# Substitutions in a minibinder against a YbaB/EbfC family protein

The target is a YbaB/EbfC family nucleoid-associated protein from Micromonosporaceae.

Target sequence: MTRTSDRDANRALQERFAQVYDEYTRMRSGLDEMQQRLARLQVSASSDDGTVTAVVGPRGHLVRLELDPKIYREPDAVVLASQITETVHRATAKAADETSALLGAYLPADSAAMSMIRNNDLGAALKRYDGELAVDTDTDDERGGRDAR

Starting binder: MSSKERIKEAIREFAEKNGLDPDEYVEAFEEIIKGVDSEEDIAKLASSELLRQALLALYLRGWLSGPLDDTESFDELMDKIFDILIELKKKQQ

A model of the two together, with the target as the first chain:
């Protein structure tokens, strides 16, 4: 009686906690899947004349830069540097968009979680550093001047 | 210490270990699970979409900030949180 009743209770406990462990395993697999998709994400952009192509990862970091040999026919370091910089920026902005779209498959658009991710967008984060320098300079001067007055 | 506070401490320690803002991380978690306060409701997180979304959001926030290139340190946090939740569910048997 006691041993048979204890076996039935233990099986029920094992089955109940098996459901919890199954959910843990599914959640961990979902995280791994998302991470693998993010890690494989590469986004490219090209200059208008097609001579510069930049490939960036999902955070906007440069993975590869491809230059058409035609750039050596009329070399201009200032123009090339400008084209590279602009093309990398274009690729970074595109990567922010594609990364956000990928993440939308995992988080409901109207969730608090998705709102927090949108507020920490890669493109906005990079612009925020530049804008914080400019905003801190301009905004502090403007606010201080207006308030002082 | 309540189970919710144990989870928040694990999140704080994870953030500190990875060079992330621990107050920001705890606040983000609290915002996502707001309204889940009792030990009974906390125990239900173990099988909830809400916990999954909270953990994904925390991982992605760390990934966007740069320190979390893979899942290894975050897997440790998930293990700690689930250990706490399983322990809680055992007490409610």
């Amino acid at each position: 009686m006691t041993r048979t009743s204890d076996r039935d209770a233990n099986r029920a406990l094992q089955e109940r906690f098996a459901q919890v462990y199954d959910e843990y395993t599914r959640m961990r697999s979902g995280l791994d899947e998302m991470q693998q998709r993010l890690a494989r994400l590469q986004v490219s952009a090209s200059s208008d004349d097609g001579t510069v192509t930049a490939v960036v990862g999902p955070r906007g970091h440069l993975v590869r830069l491809e230059l058409d040999p035609k750039i050596y026919r009329e070399p201009d370091a200032v123009v090339l540097a400008s084209q590279i910089t602009e093309t990398v920026h274009r690729a970074t902005a595109k990567a922010a968009d594609e990364t956000s779209a990928l993440l939308g498959a995992y988080l409901p658009a109207d969730s608090a979680a998705m709102s927090m991710i949108r507020n920490n967008d890669l493109g906005a984060a990079l612009k925020r550093y530049d804008g914080e320098l400019a905003v801190d300079t301009d905004t502090d001067d403007e606010r201080g001047g207006r308030d002082a007055r | 210490m309540s189970s919710k506070e144990r989870i928040k401490e694990a999140i704080r320690e994870f953030a500190e270990k990875n060079g992330l803002d621990p107050d920001e991380y705890v606040e983000a978690f609290e915002e996502i699970i707001k309204g889940v306060d009792s030990e009974e409701d906390i125990a239900k997180l173990a099988s909830s979409e809400l916990l999954r979304q909270a953990l994904l959001a925390l991982y992605l926030r760390g990934w966007l900030s740069g320190p979390l290139d893979d899942t290894e340190s975050f897997d440790e946090l998930m293990d700690k949180i689930f250990d706490i939740l399983i322990e809680l569910k055992k007490k409610q048997q």

All structures and effects on binding here are computed, so treat them as plausible guesses rather than measurements.

## 1. L64Y/D69P/D79M

Binder L64 rests against target L122. D69 hydrogen-bonds through its backbone to target Q35 and pairs with R59, while D79 hydrogen-bonds to target Y24 and pairs with R28. With these substitutions, predicted affinity falls, so the starting design remains the running best.

Y64 meets target N120 instead, P69 has no stable partner, and M79 touches only Y24. Losing both salt bridges is a plausible cause.

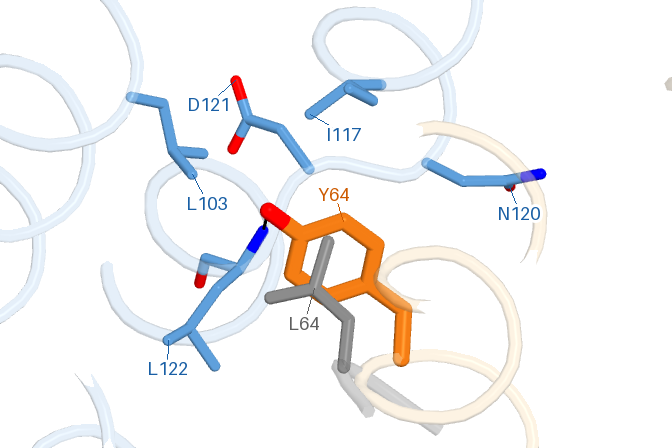
L64Y near target N120 and L122, with the old side chain gray, the new one orange and target residues blue. Only one of the repeated predictions is pictured each time, with dashes for its possible hydrogen bonds; the description keeps to bonds found in a majority of the models.

## 2. Q93E

Binder Q93 lies against target L13 and R16. In the prediction, this substitution seems not to matter for binding, and it is not kept. E93 forms a salt bridge with R16 but gives up the packing, perhaps an even trade at the chain's end.

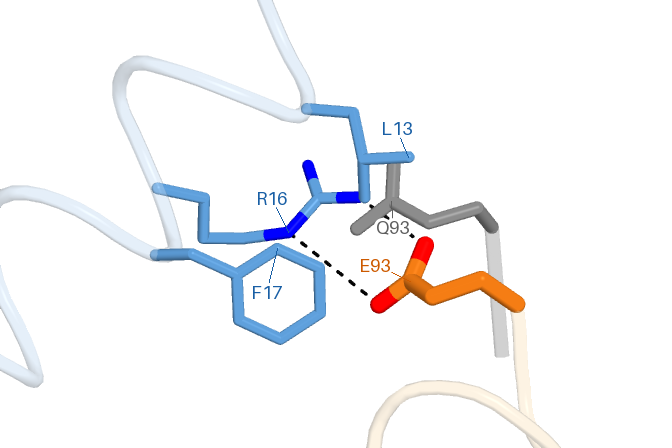
Q93E beside target L13, R16 and F17.

## 3. F82N

F82, in binder helix 5, sits against target Y24 and M27. The predicted effect of F82N is that binding gets much weaker. The binder can no longer be placed reliably, probably because a small polar amide is a poor partner for this greasy patch.

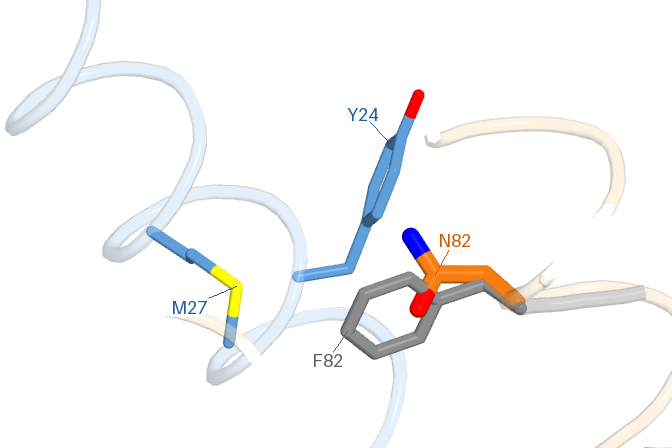
F82N laid onto the earlier pose, with target Y24 and M27.

## 4. L55A/F82W/I86P

Binder L55 grazes target M27, F82 contacts Y24 and M27, and I86 covers F17, V20 and Y21. The computed verdict is a large loss. No dependable binding pose emerges. Proline may well disrupt helix 5, so this says little about tryptophan at position 82.

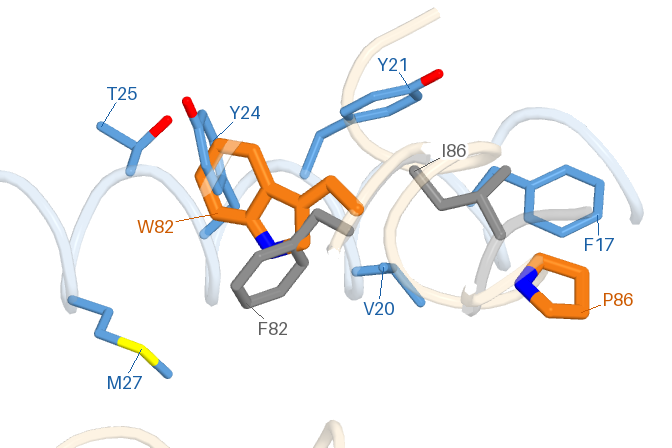
F82W and I86P laid onto the earlier pose, with target F17, V20, Y21, Y24 and M27.

## 5. K89M

K89, in binder helix 5, touches target V20 and holds its positive charge near target R16. With K89M, the candidate likely ranks above the running best, and it is carried forward.

M89 lies against target R16, F17 and V20. Methionine presumably removes the repulsion while offering a flexible nonpolar chain to this side of the target helix.

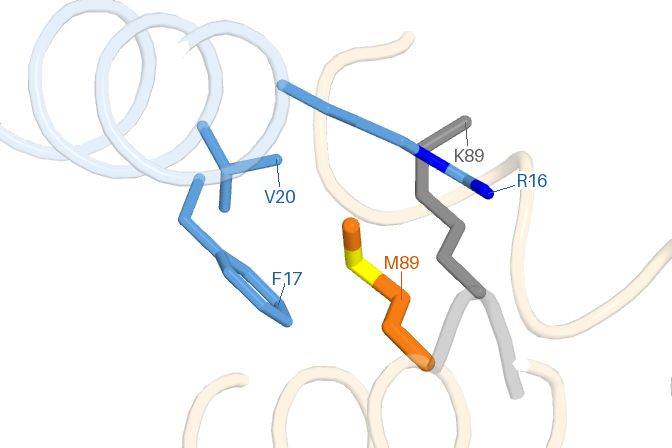
K89M with target R16, F17 and V20.

## 6. M78I/D79I

Binder M78 reaches target Y24, M27 and R28, and D79 bonds to Y24 and R28. With this pair, modelled affinity falls. Both isoleucines touch Y24 and I78 keeps M27, but neither engages R28. As in candidate 1, losing the D79 salt bridge may be part of the cost.

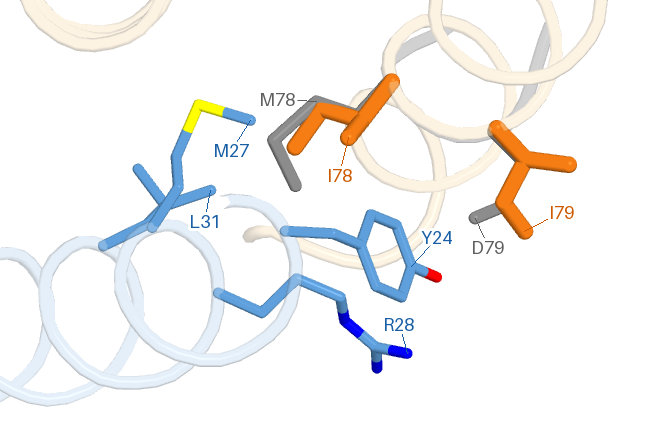
M78I and D79I with target Y24, M27 and R28.

## 7. W63F/L64R

W63, in binder helix 4, nestles against target L38, P58 and R59, with a backbone hydrogen bond to R59. L64 only brushes target R59 and I117. The pair seems to hurt predicted binding badly.

The complex has no convincing arrangement. Phenylalanine may underfill the tryptophan's site, or the new arginine may repel target R59.

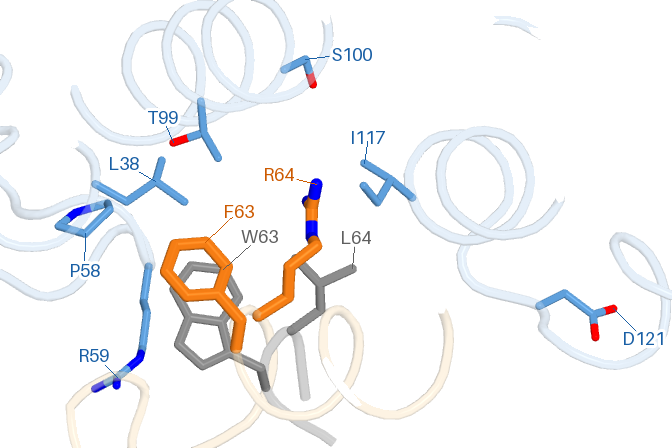
W63F and L64R with target L38, P58, R59 and I117.

## 8. S47T/A57P/I86L

Binder S47 skims target V20 and E23 from a loop, A57 touches A113, and I86 contacts F17 and V20. The predicted effect is that binding gets much weaker. The binder's placement becomes uncertain. Proline inside helix 4 is the main suspect, since it cannot donate the backbone hydrogen bond a helix needs.

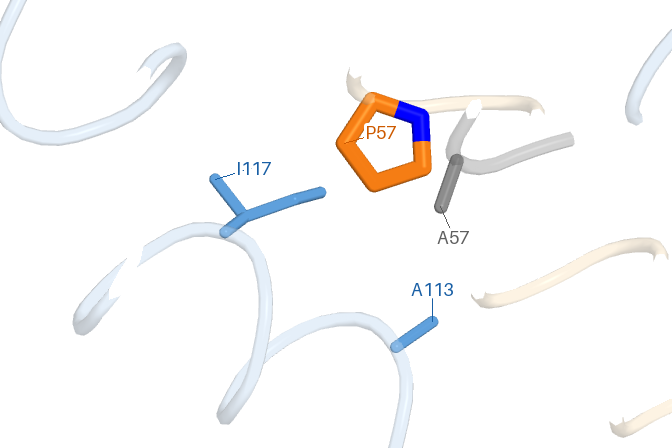
A57P with target A113 and I117.

## 9. R52M/R61E/F82V

Binder R52 lies along target M27 and hydrogen-bonds to the Y106 backbone. R61 grazes target M116 and N120, and F82 contacts V20 and Y24. The predicted verdict is a heavy loss.

There is no trustworthy pose to explain it. Helix 4 loses positive charge while position 82 shrinks, and this candidate cannot separate those effects.

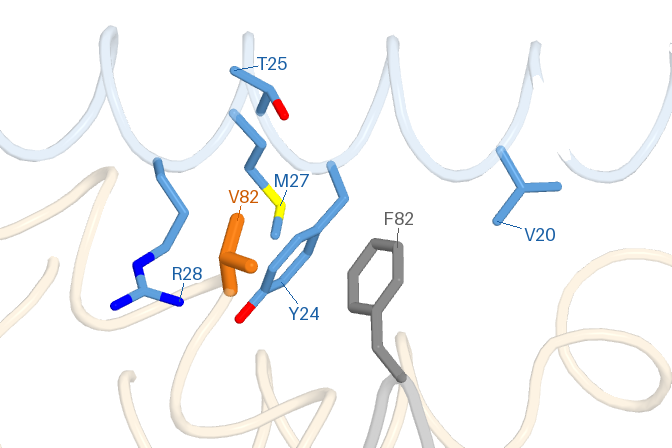
F82V laid onto the earlier pose, with target V20, Y24 and M27.

## 10. L60R/I86V/K90E

Binder L60 sits among target M34, L103 and I117, while I86 touches F17 and V20, and K90 touches F17. This candidate likely ranks far below the running best. It finds no clear binding position. Pushing a charged arginine into the hydrophobic cluster around L60 is the most obvious explanation, though the other substitutions may contribute.

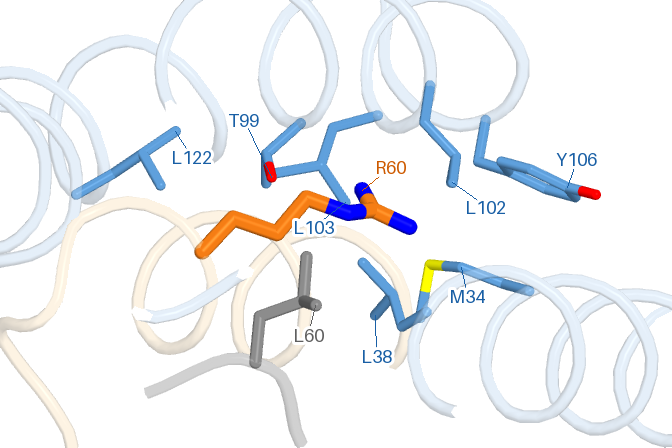
L60R laid onto the earlier pose, with target M34, L38 and L103.

## 11. E49Q/L55P/L64G

These binder residues make only glancing contacts: E49 with target P108, L55 with M27, and L64 with R59 and I117. With the substitutions, expected affinity falls sharply.

No reliable pose remains. Little direct contact is at stake, so the likelier problem is proline and glycine destabilizing helix 4.

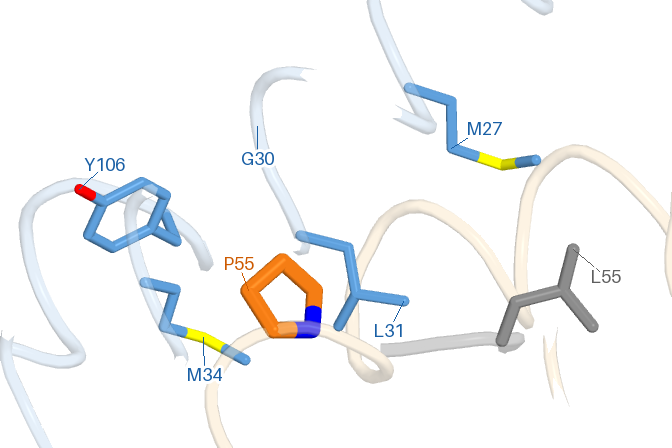
L55P laid onto the earlier pose, with target M27, L31 and M34.

## 12. L56I/D75L

Binder L56 contacts target L31, M34 and L107. D75 forms a salt bridge with target R28 but also sits near the negative D32. The pair seems to help predicted binding and joins K89M in the running best.

I56 keeps M34 and L107, and L75 leans on R28. Relieving the repulsion from D32 may outweigh the lost salt bridge, although neither substitution is tested alone.

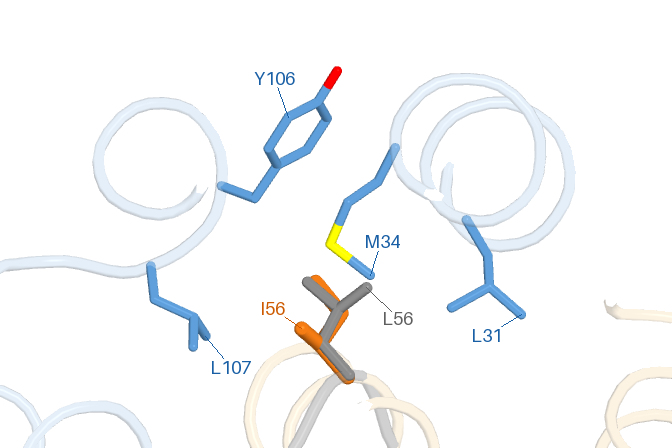
L56I with target L31, M34 and L107.

## 13. R52L/D69N/M78L

Binder R52 engages target M27 and the Y106 backbone, D69 bonds to Q35 and R59, and M78 spans Y24, M27 and R28. Binding is expected to get much weaker.

The binder shifts on the target. L52 meets target E23, Y24 and M27, N69 hardly reaches R59, and L78 retains only Y24. The lost polar links may have helped hold the binder in register.

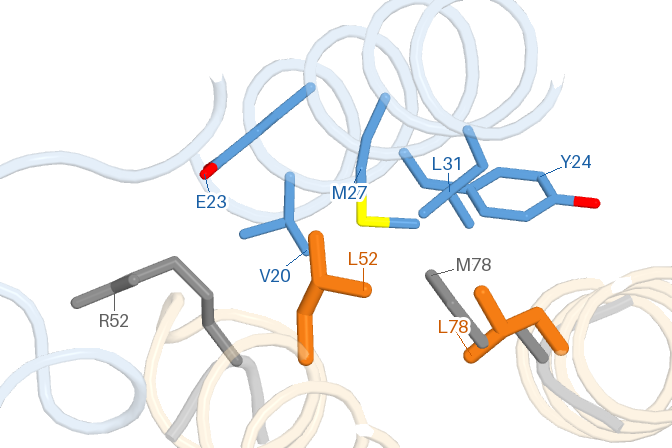
M78L and R52L with target E23, Y24 and M27, the old binder laid onto the new pose.

## 14. R52K/L64I/L75K

Binder R52 contacts target M27 and Y106, L64 brushes I117 and D121, and L75 rests on R28. The computed verdict is neutral, so the running best stands.

K52 keeps M27 without the Y106 hydrogen bond, suggesting that this bond is dispensable. I64 touches target D121 and L122. K75 pairs with target D32 but sits near the positive R28, so attraction and repulsion may cancel.

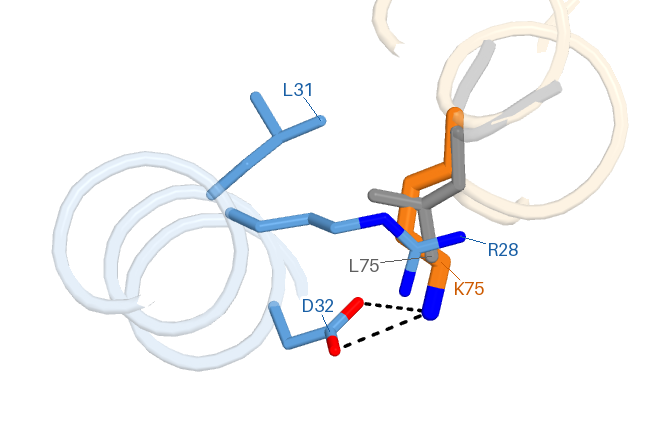
L75K with target R28, L31 and D32.

## 15. R52M/S65D/D70A

Binder R52 again starts against target M27 and Y106, while S65 has no consistent partner and D70 grazes target Q35. The candidate likely ranks far below the running best.

M52 still touches M27, but the binder moves and its Q53 loses target L107 and P108. Neither D65 nor A70 holds a contact. Removing the charge at position 52 may contribute, though the contacts do not settle the cause.

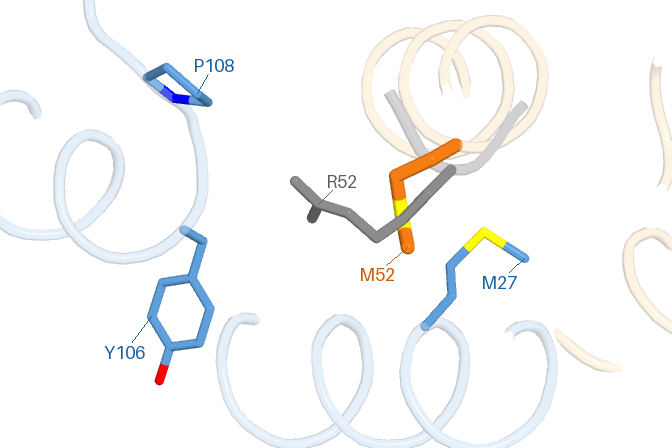
R52M with target M27, Y106 and P108.

## 16. F82V

Binder F82 lies against target V20 and Y24. With F82V alone, predicted affinity stays about where it was, and phenylalanine is retained.

V82 still touches Y24. Set beside F82N, this suggests that nonpolar character matters more here than size. It also points to the arginine substitutions in candidate 9, although the background differs.

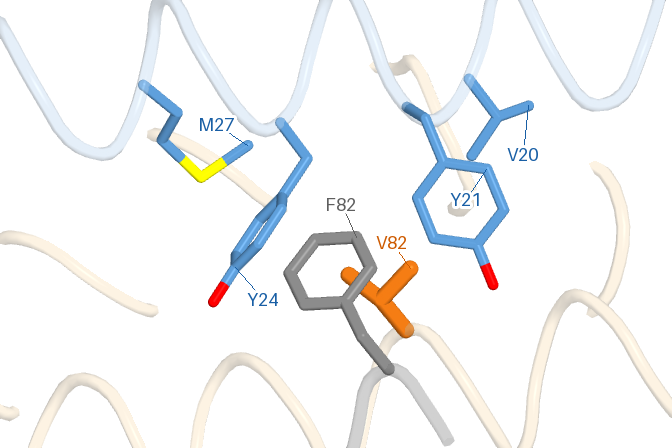
F82V with target V20, Y21, Y24 and M27.

## 17. S47G/A57V/L75Y

Binder S47 contacts target V20 and E23, A57 touches A113, and L75 rests on R28. The combination seems to help modelled binding and becomes the running best.

V57 reaches target I117 as well as A113, Y75 lies against R28, and G47 makes only light contact. Elsewhere, binder I32, R61 and W63 gain contacts while D69 and T71 lose some. Valine may fill spare hydrophobic space, and an aromatic ring generally suits arginine, but no substitution can take sole credit.

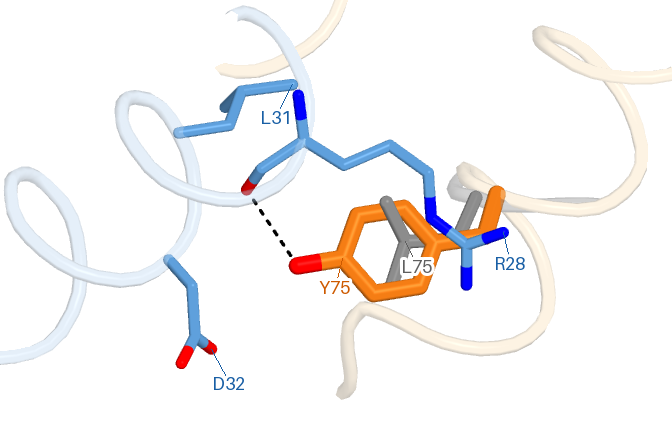
L75Y with target R28, L31 and D32.

## 18. R52I/L68E

Binder R52 contacts target M27 and the Y106 backbone, and loop residue L68 just reaches target R59. With this pair, binding is predicted to get far weaker.

I52 keeps only M27, and E68 finds no stable partner. Binder D69 loses its salt bridge to R59, and S65 loses its hydrogen bond to target D121. A disturbed loop, an uncharged position 52, or both could be responsible.

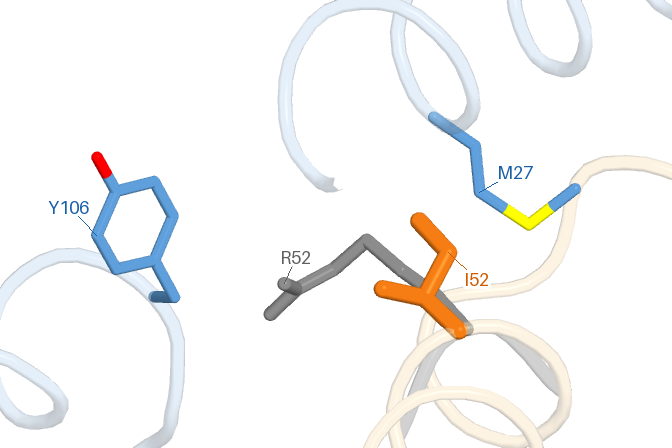
R52I with target M27 and Y106.

## The final design and what the target favors

The best design is candidate 17, which carries S47G/L56I/A57V/D75Y/K89M relative to the start and is predicted to bind far better.

Final sequence: MSSKERIKEAIREFAEKNGLDPDEYVEAFEEIIKGVDSEEDIAKLAGSELLRQALIVLYLRGWLSGPLDDTESFYELMDKIFDILIELMKKQQ

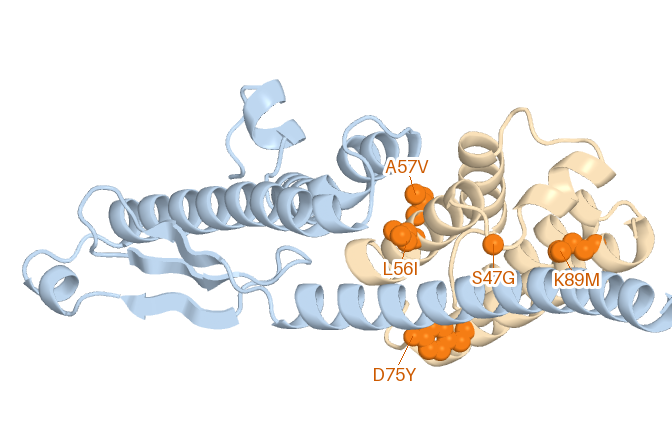
The final complex, with the target pale blue, the binder pale orange and side chains that differ from the start as orange spheres.

The predictions favor a mostly hydrophobic face built from binder helices 4 and 5. In helix 4, I56, V57, Y59 and L60 cover the target patch formed by L31, M34, L103, L107, A113 and I117, while the large ring of W63 sits by target L38, P58 and R59. In helix 5, M78, F82 and M89 follow the target helix from F17 to R28. The cleanest evidence favors methionine over lysine at position 89, and a nonpolar residue at 82, where valine also serves.

Charge preferences are local. Binder position 75 lies near both target R28 and D32, and the improved candidates put uncharged leucine or tyrosine there. The predictions also favor keeping binder D69 and D79 opposite target R59 and R28, and arginine or lysine at binder position 52, though all of this rests on combined substitutions.

They disfavor a small polar residue at binder position 82 and, with less certainty about individual blame, prolines in the interface helices, a charge at 60, a smaller ring at 63 and a nonpolar replacement at 52.